# Minibinder variants against a bacterial DUF4143 domain-containing protein

Target sequence: MNTINAYMSYLEDAFIIKKALRYDVKGRKYINTPQKYYYSDLGLRNARLNFRQQEESHLMENAIYNELIMRGFNVDVGVVEIRDGYKRIQTEVDFVCNIGSKRYYIQSALNLNTPEKTIQESRSLNHINDNFKKIIIVKDYIKPWITEDGILIVGIIDFLLDADCIDK

Starting binder: MEEVEDTLTTALKTLSKYEIFKDFLKGDDSFSEKIKKFIRENKDLSINIMILILSGKSLGKPVKLTPEQKKMLDEFVRLVFEVESE

Predicted starting complex, target first:
């Protein structure tokens, strides 16, 4: 184990960070790939980051993760393989959330201001072959709506304020 | 290990950097419009601060804030919501 891995384990044991495992959605198995880490308390993260745009998307993603954990979900990072002609492309679903018999697939995005961005953020979700609920959470305040492909679009404000937001 | 600052304290410190929040508790009706103008001019920052406040409240950890500090965070969230609903 290298020094970086030992430091990460210490932080996890002190409950400063949490580890999200990677789950192959189509293969229905966990993957031995680098895990993703989230801060348990966003205060430490933001004291060091000055709200740059790159850090803004990470702030939103981490806030969603912490809320999902607090609501009692098991939360993994989803990996979805897509075939593009003869090529195999690995795509990511930000959160694969399980509680009891319920499962939700959730992406986070700063916005869906263009059709191209909507296609990009929907691509991995649209290649999942089961009927569990698919959601994209966006930063701006919006009225909830449903895409032609059945994906629920909600704002992060409503998500944080209303525990039933993703069930509508 | 560096002392860990909680999310609500970080939100409070961020707001307190700006002059208009130093006089928040004086209760002037025109004060809300000044805050809304700040929010409209600093939308991304304001939403980020609101995310911090809402996430911090959701975690439910006890935080030592004065009644004035709690009022400022609550009012800021309310005003961001009003601006975003316009």
């Amino acid at each position: 184990m290298n020094t970086i891995n030992a430091y990460m384990s210490y932080l996890e044991d002190a409950f400063i960070i949490k580890k999200a495992l990677r789950y192959d959605v189509k293969g229905r198995k966990y993957i031995n790939t680098p895990q993703k880490y989230y801060y348990s308390d966003l205060g430490l993260r933001n004291a060091r980051l000055n709200f740059r745009q790159q850090e803004e998307s990470h702030l939103m993603e981490n806030a969603i993760y912490n809320e999902l954990i607090m609501r009692g979900f098991n939360v993994d990072v989803g990996v979805v393989e897509i075939r593009d002609g003869y090529k195999r492309i690995q795509t990511e679903v930000d959160f694969v959330c399980n509680i009891g018999s319920k499962r939700y697939y959730i992406q986070s995005a700063l916005n869906l201001n263009t059709p191209e961005k909507t296609i990009q953020e929907s691509r991995s979700l649209n290649h999942i072959n089961d009927n569990f609920k698919k959601i994209i959470i966006v930063k701006d305040y919006i009225k909830p709506w449903i895409t032609e492909d059945g994906i629920l679009i909600v704002g992060i404000i409503d998500f944080l304020l209303d525990a039933d937001c993703i069930d509508k | 290990m560096e002392e860990v600052e909680d999310t609500l304290t970080t939100a409070l410190k961020t707001l307190s950097k700006y002059e208009i929040f130093k006089d928040f508790l004086k209760g002037d009706d025109s004060f809300s419009e000044k805050i809304k103008k700040f929010i409209r001019e600093n939308k991304d920052l304001s939403i980020n601060i609101m995310i911090l406040i809402l996430s911090g409240k959701s975690l439910g950890k006890p935080v030592k804030l004065t009644p004035e500090q709690k009022k400022m965070l609550d009012e800021f969230v309310r005003l961001v919501f009003e601006v975003e609903s316009e």

All structures and binding effects described here are computed, not measured.

## The binder's N-terminal region and helix 4

Design 1 adds T10Q and N48F to the starting binder, the initial reference. Binder T10 grazes target G43 and N46, while binder N48 contacts target F51 and L59 and hydrogen-bonds to K139. Predicted affinity decreases. The pose is uncertain, but phenylalanine cannot form that side-chain bond, which may contribute.

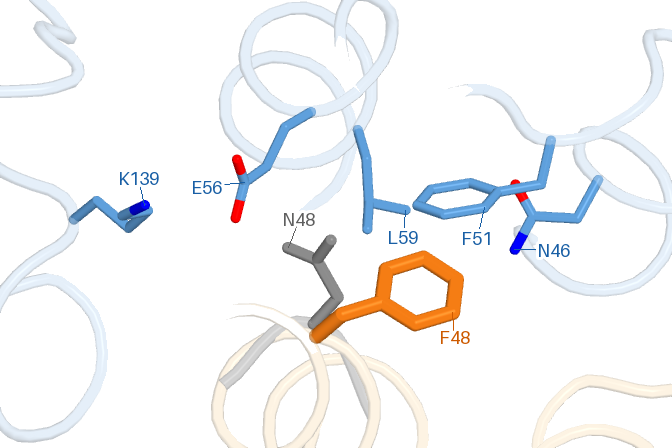
N48F (old side chain gray, new orange) with target N46, F51, E56, L59 and K139 (blue). Only one of the repeated predictions is pictured each time, with dashes for its possible hydrogen bonds; some don't hold up in repeat predictions, and the text doesn't count them.

Design 2 carries M1S, replacing a loop methionine that rests against target Y10. Predicted binding is essentially unchanged, and the reference stays. Serine finds no steady partner, while binder I51 gains target L160, so the terminal contact appears dispensable.

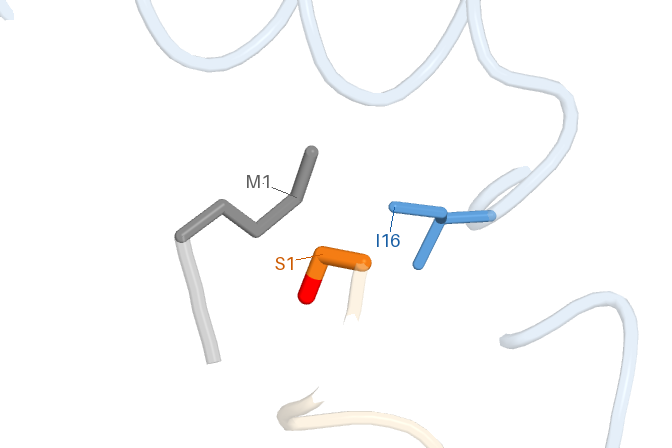
M1S with target I16, the old binder overlaid on the new pose.

Design 3 combines I47K and L59N in helix 4, where the original residues contact target K139 and, lightly, S40, respectively. Predicted binding is greatly reduced. No reliable placement emerges; repulsion between the new lysine and target K139 is one possible cause.

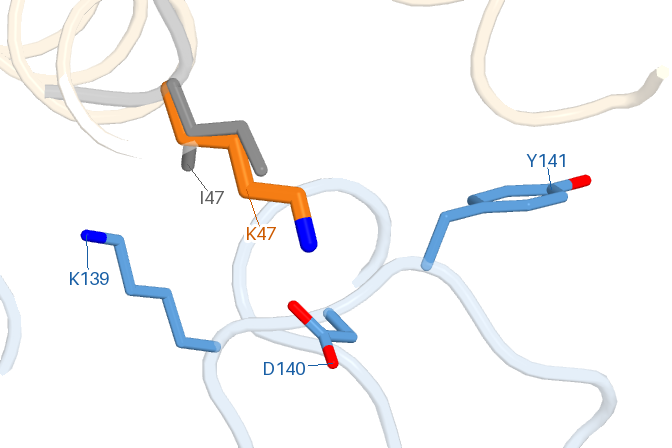
I47K on the earlier pose, with target K139, D140 and Y141.

Design 4 introduces D44Y, L52K and F81L. Binder D44 lies near the like-charged target E56, L52 meets target L42 and F51, and F81 in helix 5 meets target Y141. Predicted affinity decreases sharply. The pose is unresolved, although lysine probably suits the hydrophobic site of binder L52 poorly.

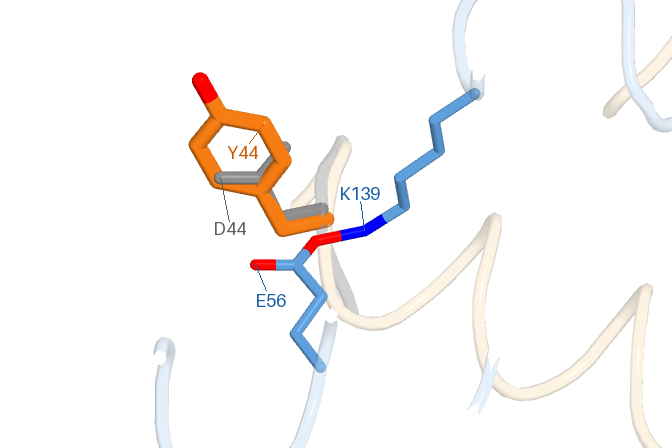
D44Y on the earlier pose, with target E56 and K139.

Design 5 makes D44N, N48L and L52V along the helix 4 face that meets target L42, F51, E56, L59 and K139. The combination is expected to hurt. Without a dependable structure, a lost hydrogen bond and thinner packing are only tentative explanations.

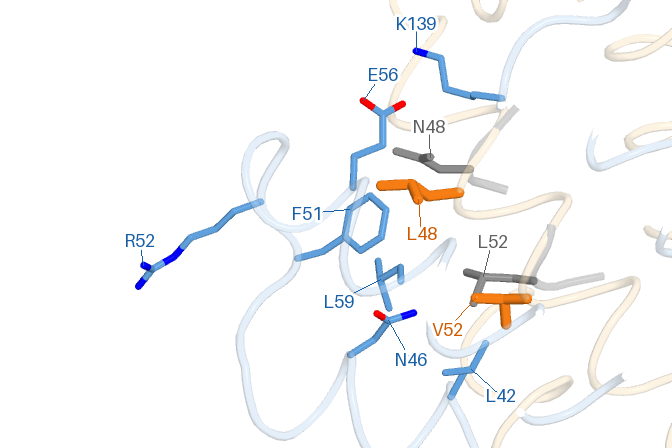
N48L and L52V with target L42, N46, F51, R52, E56, L59 and K139.

Design 6 pairs D44I, near target E56, with L52F, where leucine contacts target L42 and F51. A large decrease in predicted affinity follows. The placement is unreliable, but phenylalanine may fit the leucine site badly, or isoleucine may suit its charged surroundings poorly.

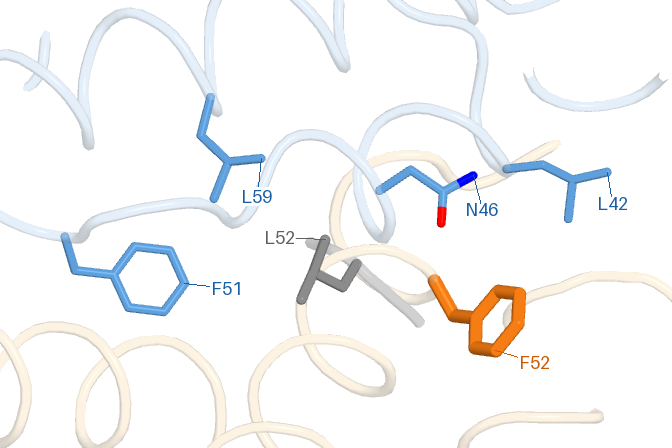
L52F with target L42, N46, F51 and L59.

Design 7 uses T10I, D44L and N48L to replace polar residues near target N46, E56 and K139, respectively. Predicted binding is strongly reduced, so the starting binder remains the reference. The pose is uncertain; these hydrophobic substitutions may leave polar target groups without partners.

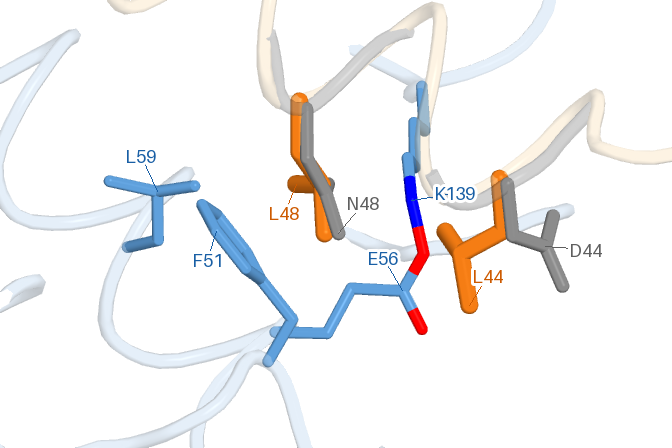
N48L and D44L on the earlier pose, with target F51, E56, L59 and K139.

## Binder position 58 and target E67

Design 8 carries S58R alone, at a helix 4 serine that hydrogen-bonds to target E67. Predicted affinity increases greatly, and this design becomes the reference. Arginine forms a salt bridge with target E67 and lies against both E67 and M70, so charge and reach probably both help. Elsewhere, binder V4 gains target L44 and binder K43 engages target D140 and Y141, while binder L45 and N48 lose target F51.

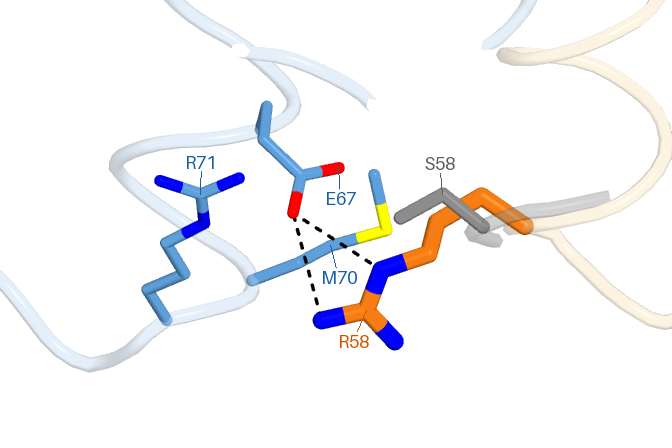
S58R with target E67, M70 and R71.

Design 9 combines V4E, T14I and R58K. Binder V4, in a loop, contacts target L44, T14 in helix 1 has no steady partner, and R58 pairs with target E67. These substitutions are expected to hurt considerably. No trustworthy pose results. Because lysine retains the positive charge, suspicion falls on placing glutamate beside the hydrophobic target L44.

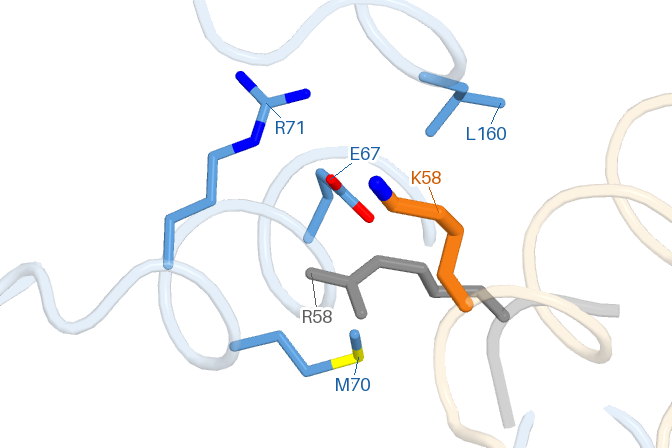
R58K with target E67, M70, R71 and L160.

Design 10 couples R58K with T7S, at a helix 1 threonine that hydrogen-bonds to target D41 and the backbone of L42 and G43. Predicted binding is about the same, and design 8 remains the reference. Serine trades those bonds for packing against target L42. Lysine keeps the salt bridge and target M70 contact and also hydrogen-bonds to the target L160 backbone, suggesting that either long cation suits this site. Binder E2 gains a salt bridge with target R48.

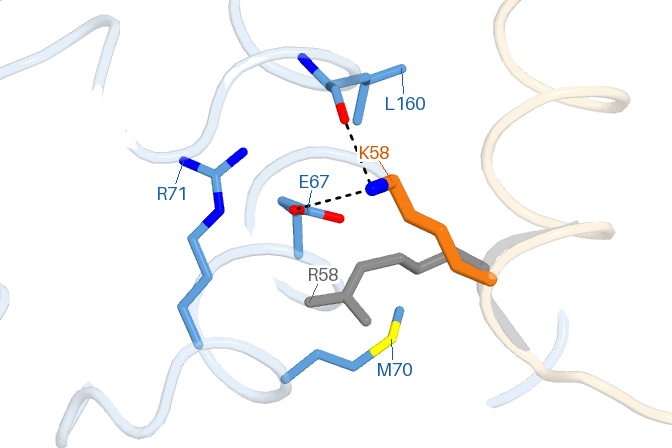
R58K beside target E67, M70, R71 and L160.

## Polar contacts around target D41 and K139

Design 11 introduces T7V, N48G and V80I. Binder T7 hydrogen-bonds around target D41, N48 contacts target L59 and bonds to K139, and V80 in helix 5 touches target Y141. Predicted affinity decreases steeply. The pose is unresolved, but neither valine nor glycine offers side-chain hydrogen bonds, and glycine may also destabilize helix 4.

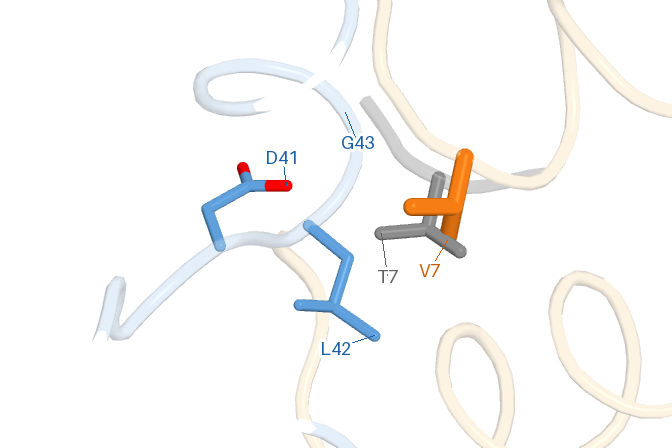
T7V with target D41, L42 and G43.

Design 12 makes D6E and D44N. Binder loop residue D6 brushes target D41 and G43, while D44 sits near target E56 and has a backbone hydrogen bond with K139. Predicted binding is effectively unchanged, and neither substitution is kept. Both new residues touch the same neighbors lightly. Binder T14, L45 and N48 gain target F51, and binder K43 loses target Y141. Removing the charge near target E56 apparently offers little here.

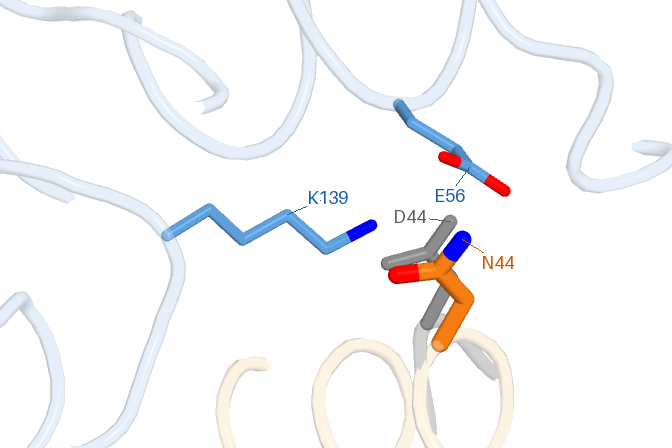
D44N with target E56 and K139.

Design 13 joins T7S, at the threonine bonded to target D41, L42 and G43, with T14I, at a position lacking steady contact. Predicted binding is improved, making this the reference. Serine keeps a backbone hydrogen bond with target D41 and rests against L42, which binder S55 now also contacts. Isoleucine has no consistent partner. The contacts do not clearly explain the gain, and neither substitution is tested alone.

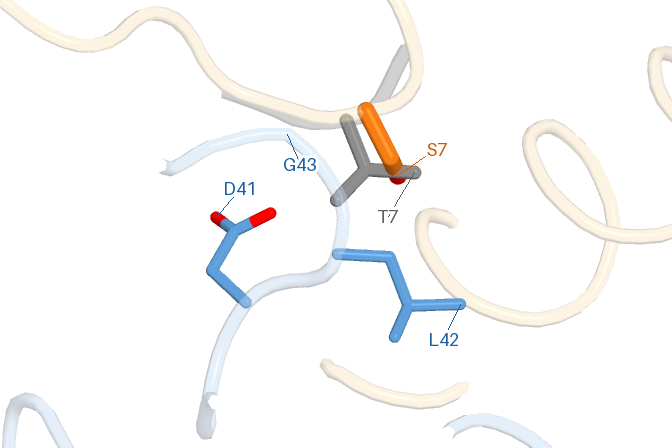
T7S with target D41, L42 and G43.

## The binder's N-terminal loop with helices 4 and 5

Design 14 carries E2K, E3I and N48G. Binder E2 has no steady contact, E3 grazes target A47, and N48 hydrogen-bonds to target E56 and K139 while contacting L59. Predicted affinity decreases greatly. Neither new loop residue engages the target, glycine only skims target L59, and binder K43 and I47 lose contacts around target D140. Loss of the asparagine is a plausible cause, since every design replacing it fares worse.

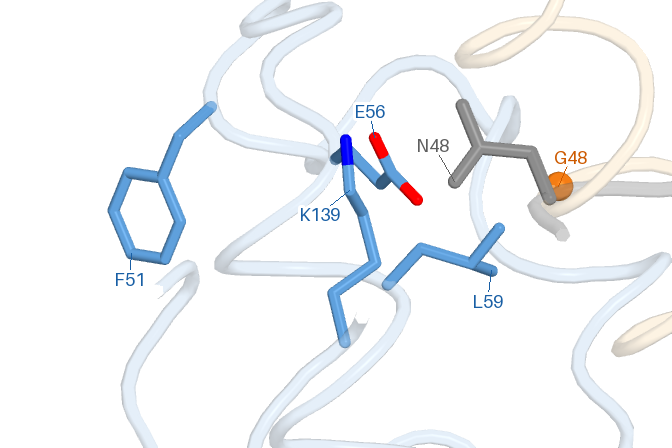
N48G with target F51, E56, L59 and K139.

Design 15 combines E2S, E5R and F81Q. Binder E2 lacks a partner, E5 lightly touches target G43 and L44, and F81 now contacts target L161. Predicted affinity increases, and all three substitutions enter the reference. Serine stays unengaged, arginine brushes target D41, G43 and L44, and glutamine retains target L161. Binder E84 gains target I157 as binder L54 loses it, and binder V4 loses target L44. A less acidic loop may better suit target D41, though no substitution is isolated.

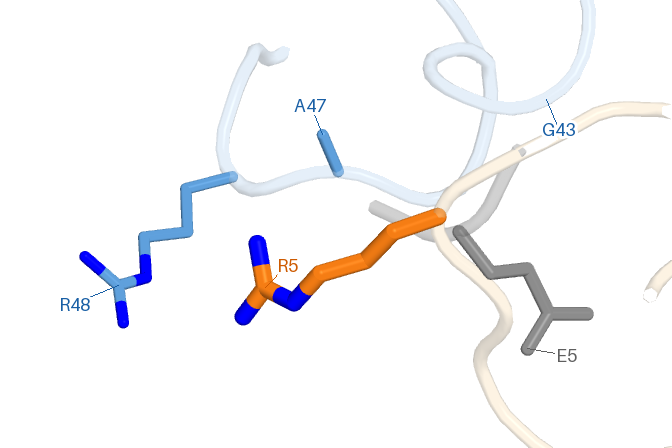
E5R with target G43, A47 and R48.

Design 16 makes D6L and V83F, where binder D6 grazes target D41 and G43, and V83 in helix 5 grazes target Y141. Predicted binding is reduced. Leucine makes a backbone hydrogen bond with target D41 and contacts G43 and L44, while phenylalanine settles against target Y141. These closer contacts do not explain the decrease.

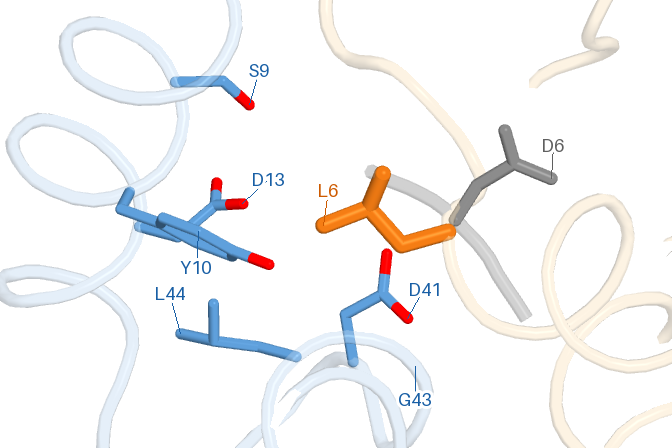
D6L with target S9, Y10, D13, D41, G43 and L44, the old binder overlaid on the new pose.

## The whole interface

Design 15 ranks best overall, with predicted binding greatly improved over the start. It carries E2S, E5R, T7S, T14I, S58R and F81Q.

Final binder: MSEVRDSLTTALKILSKYEIFKDFLKGDDSFSEKIKKFIRENKDLSINIMILILSGKRLGKPVKLTPEQKKMLDEFVRLVQEVESE

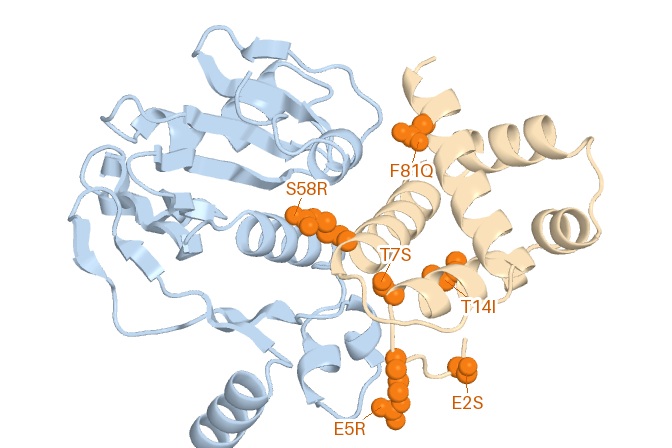
The final complex, with the target pale blue, the binder pale orange and side chains that differ from the start as orange spheres.

The predictions favor an interface centered on binder helix 4, most clearly with a long, positive side chain at position 58 facing target E67 and M70. They also favor retaining binder N48 for its hydrogen bond to target K139, along with I47 and L52, although these are only changed in combinations. In the final model, hydrophobic binder M50, I51 and L54 cover target L59, M60, I156, I157, L160 and L161. Binder K43 and K61 pair with target D140 and D41, respectively, while binder I39, I47 and V80 gather around target Y141. Serine or threonine suits binder position 7.

The predictions disfavor combinations that put glycine or a hydrophobic residue at binder position 48, introduce charge at the hydrophobic positions 4, 47 or 52, or resize L52. Added hydrophobic bulk at positions 6 and 83 together is also expected to hurt, despite the extra contact it makes.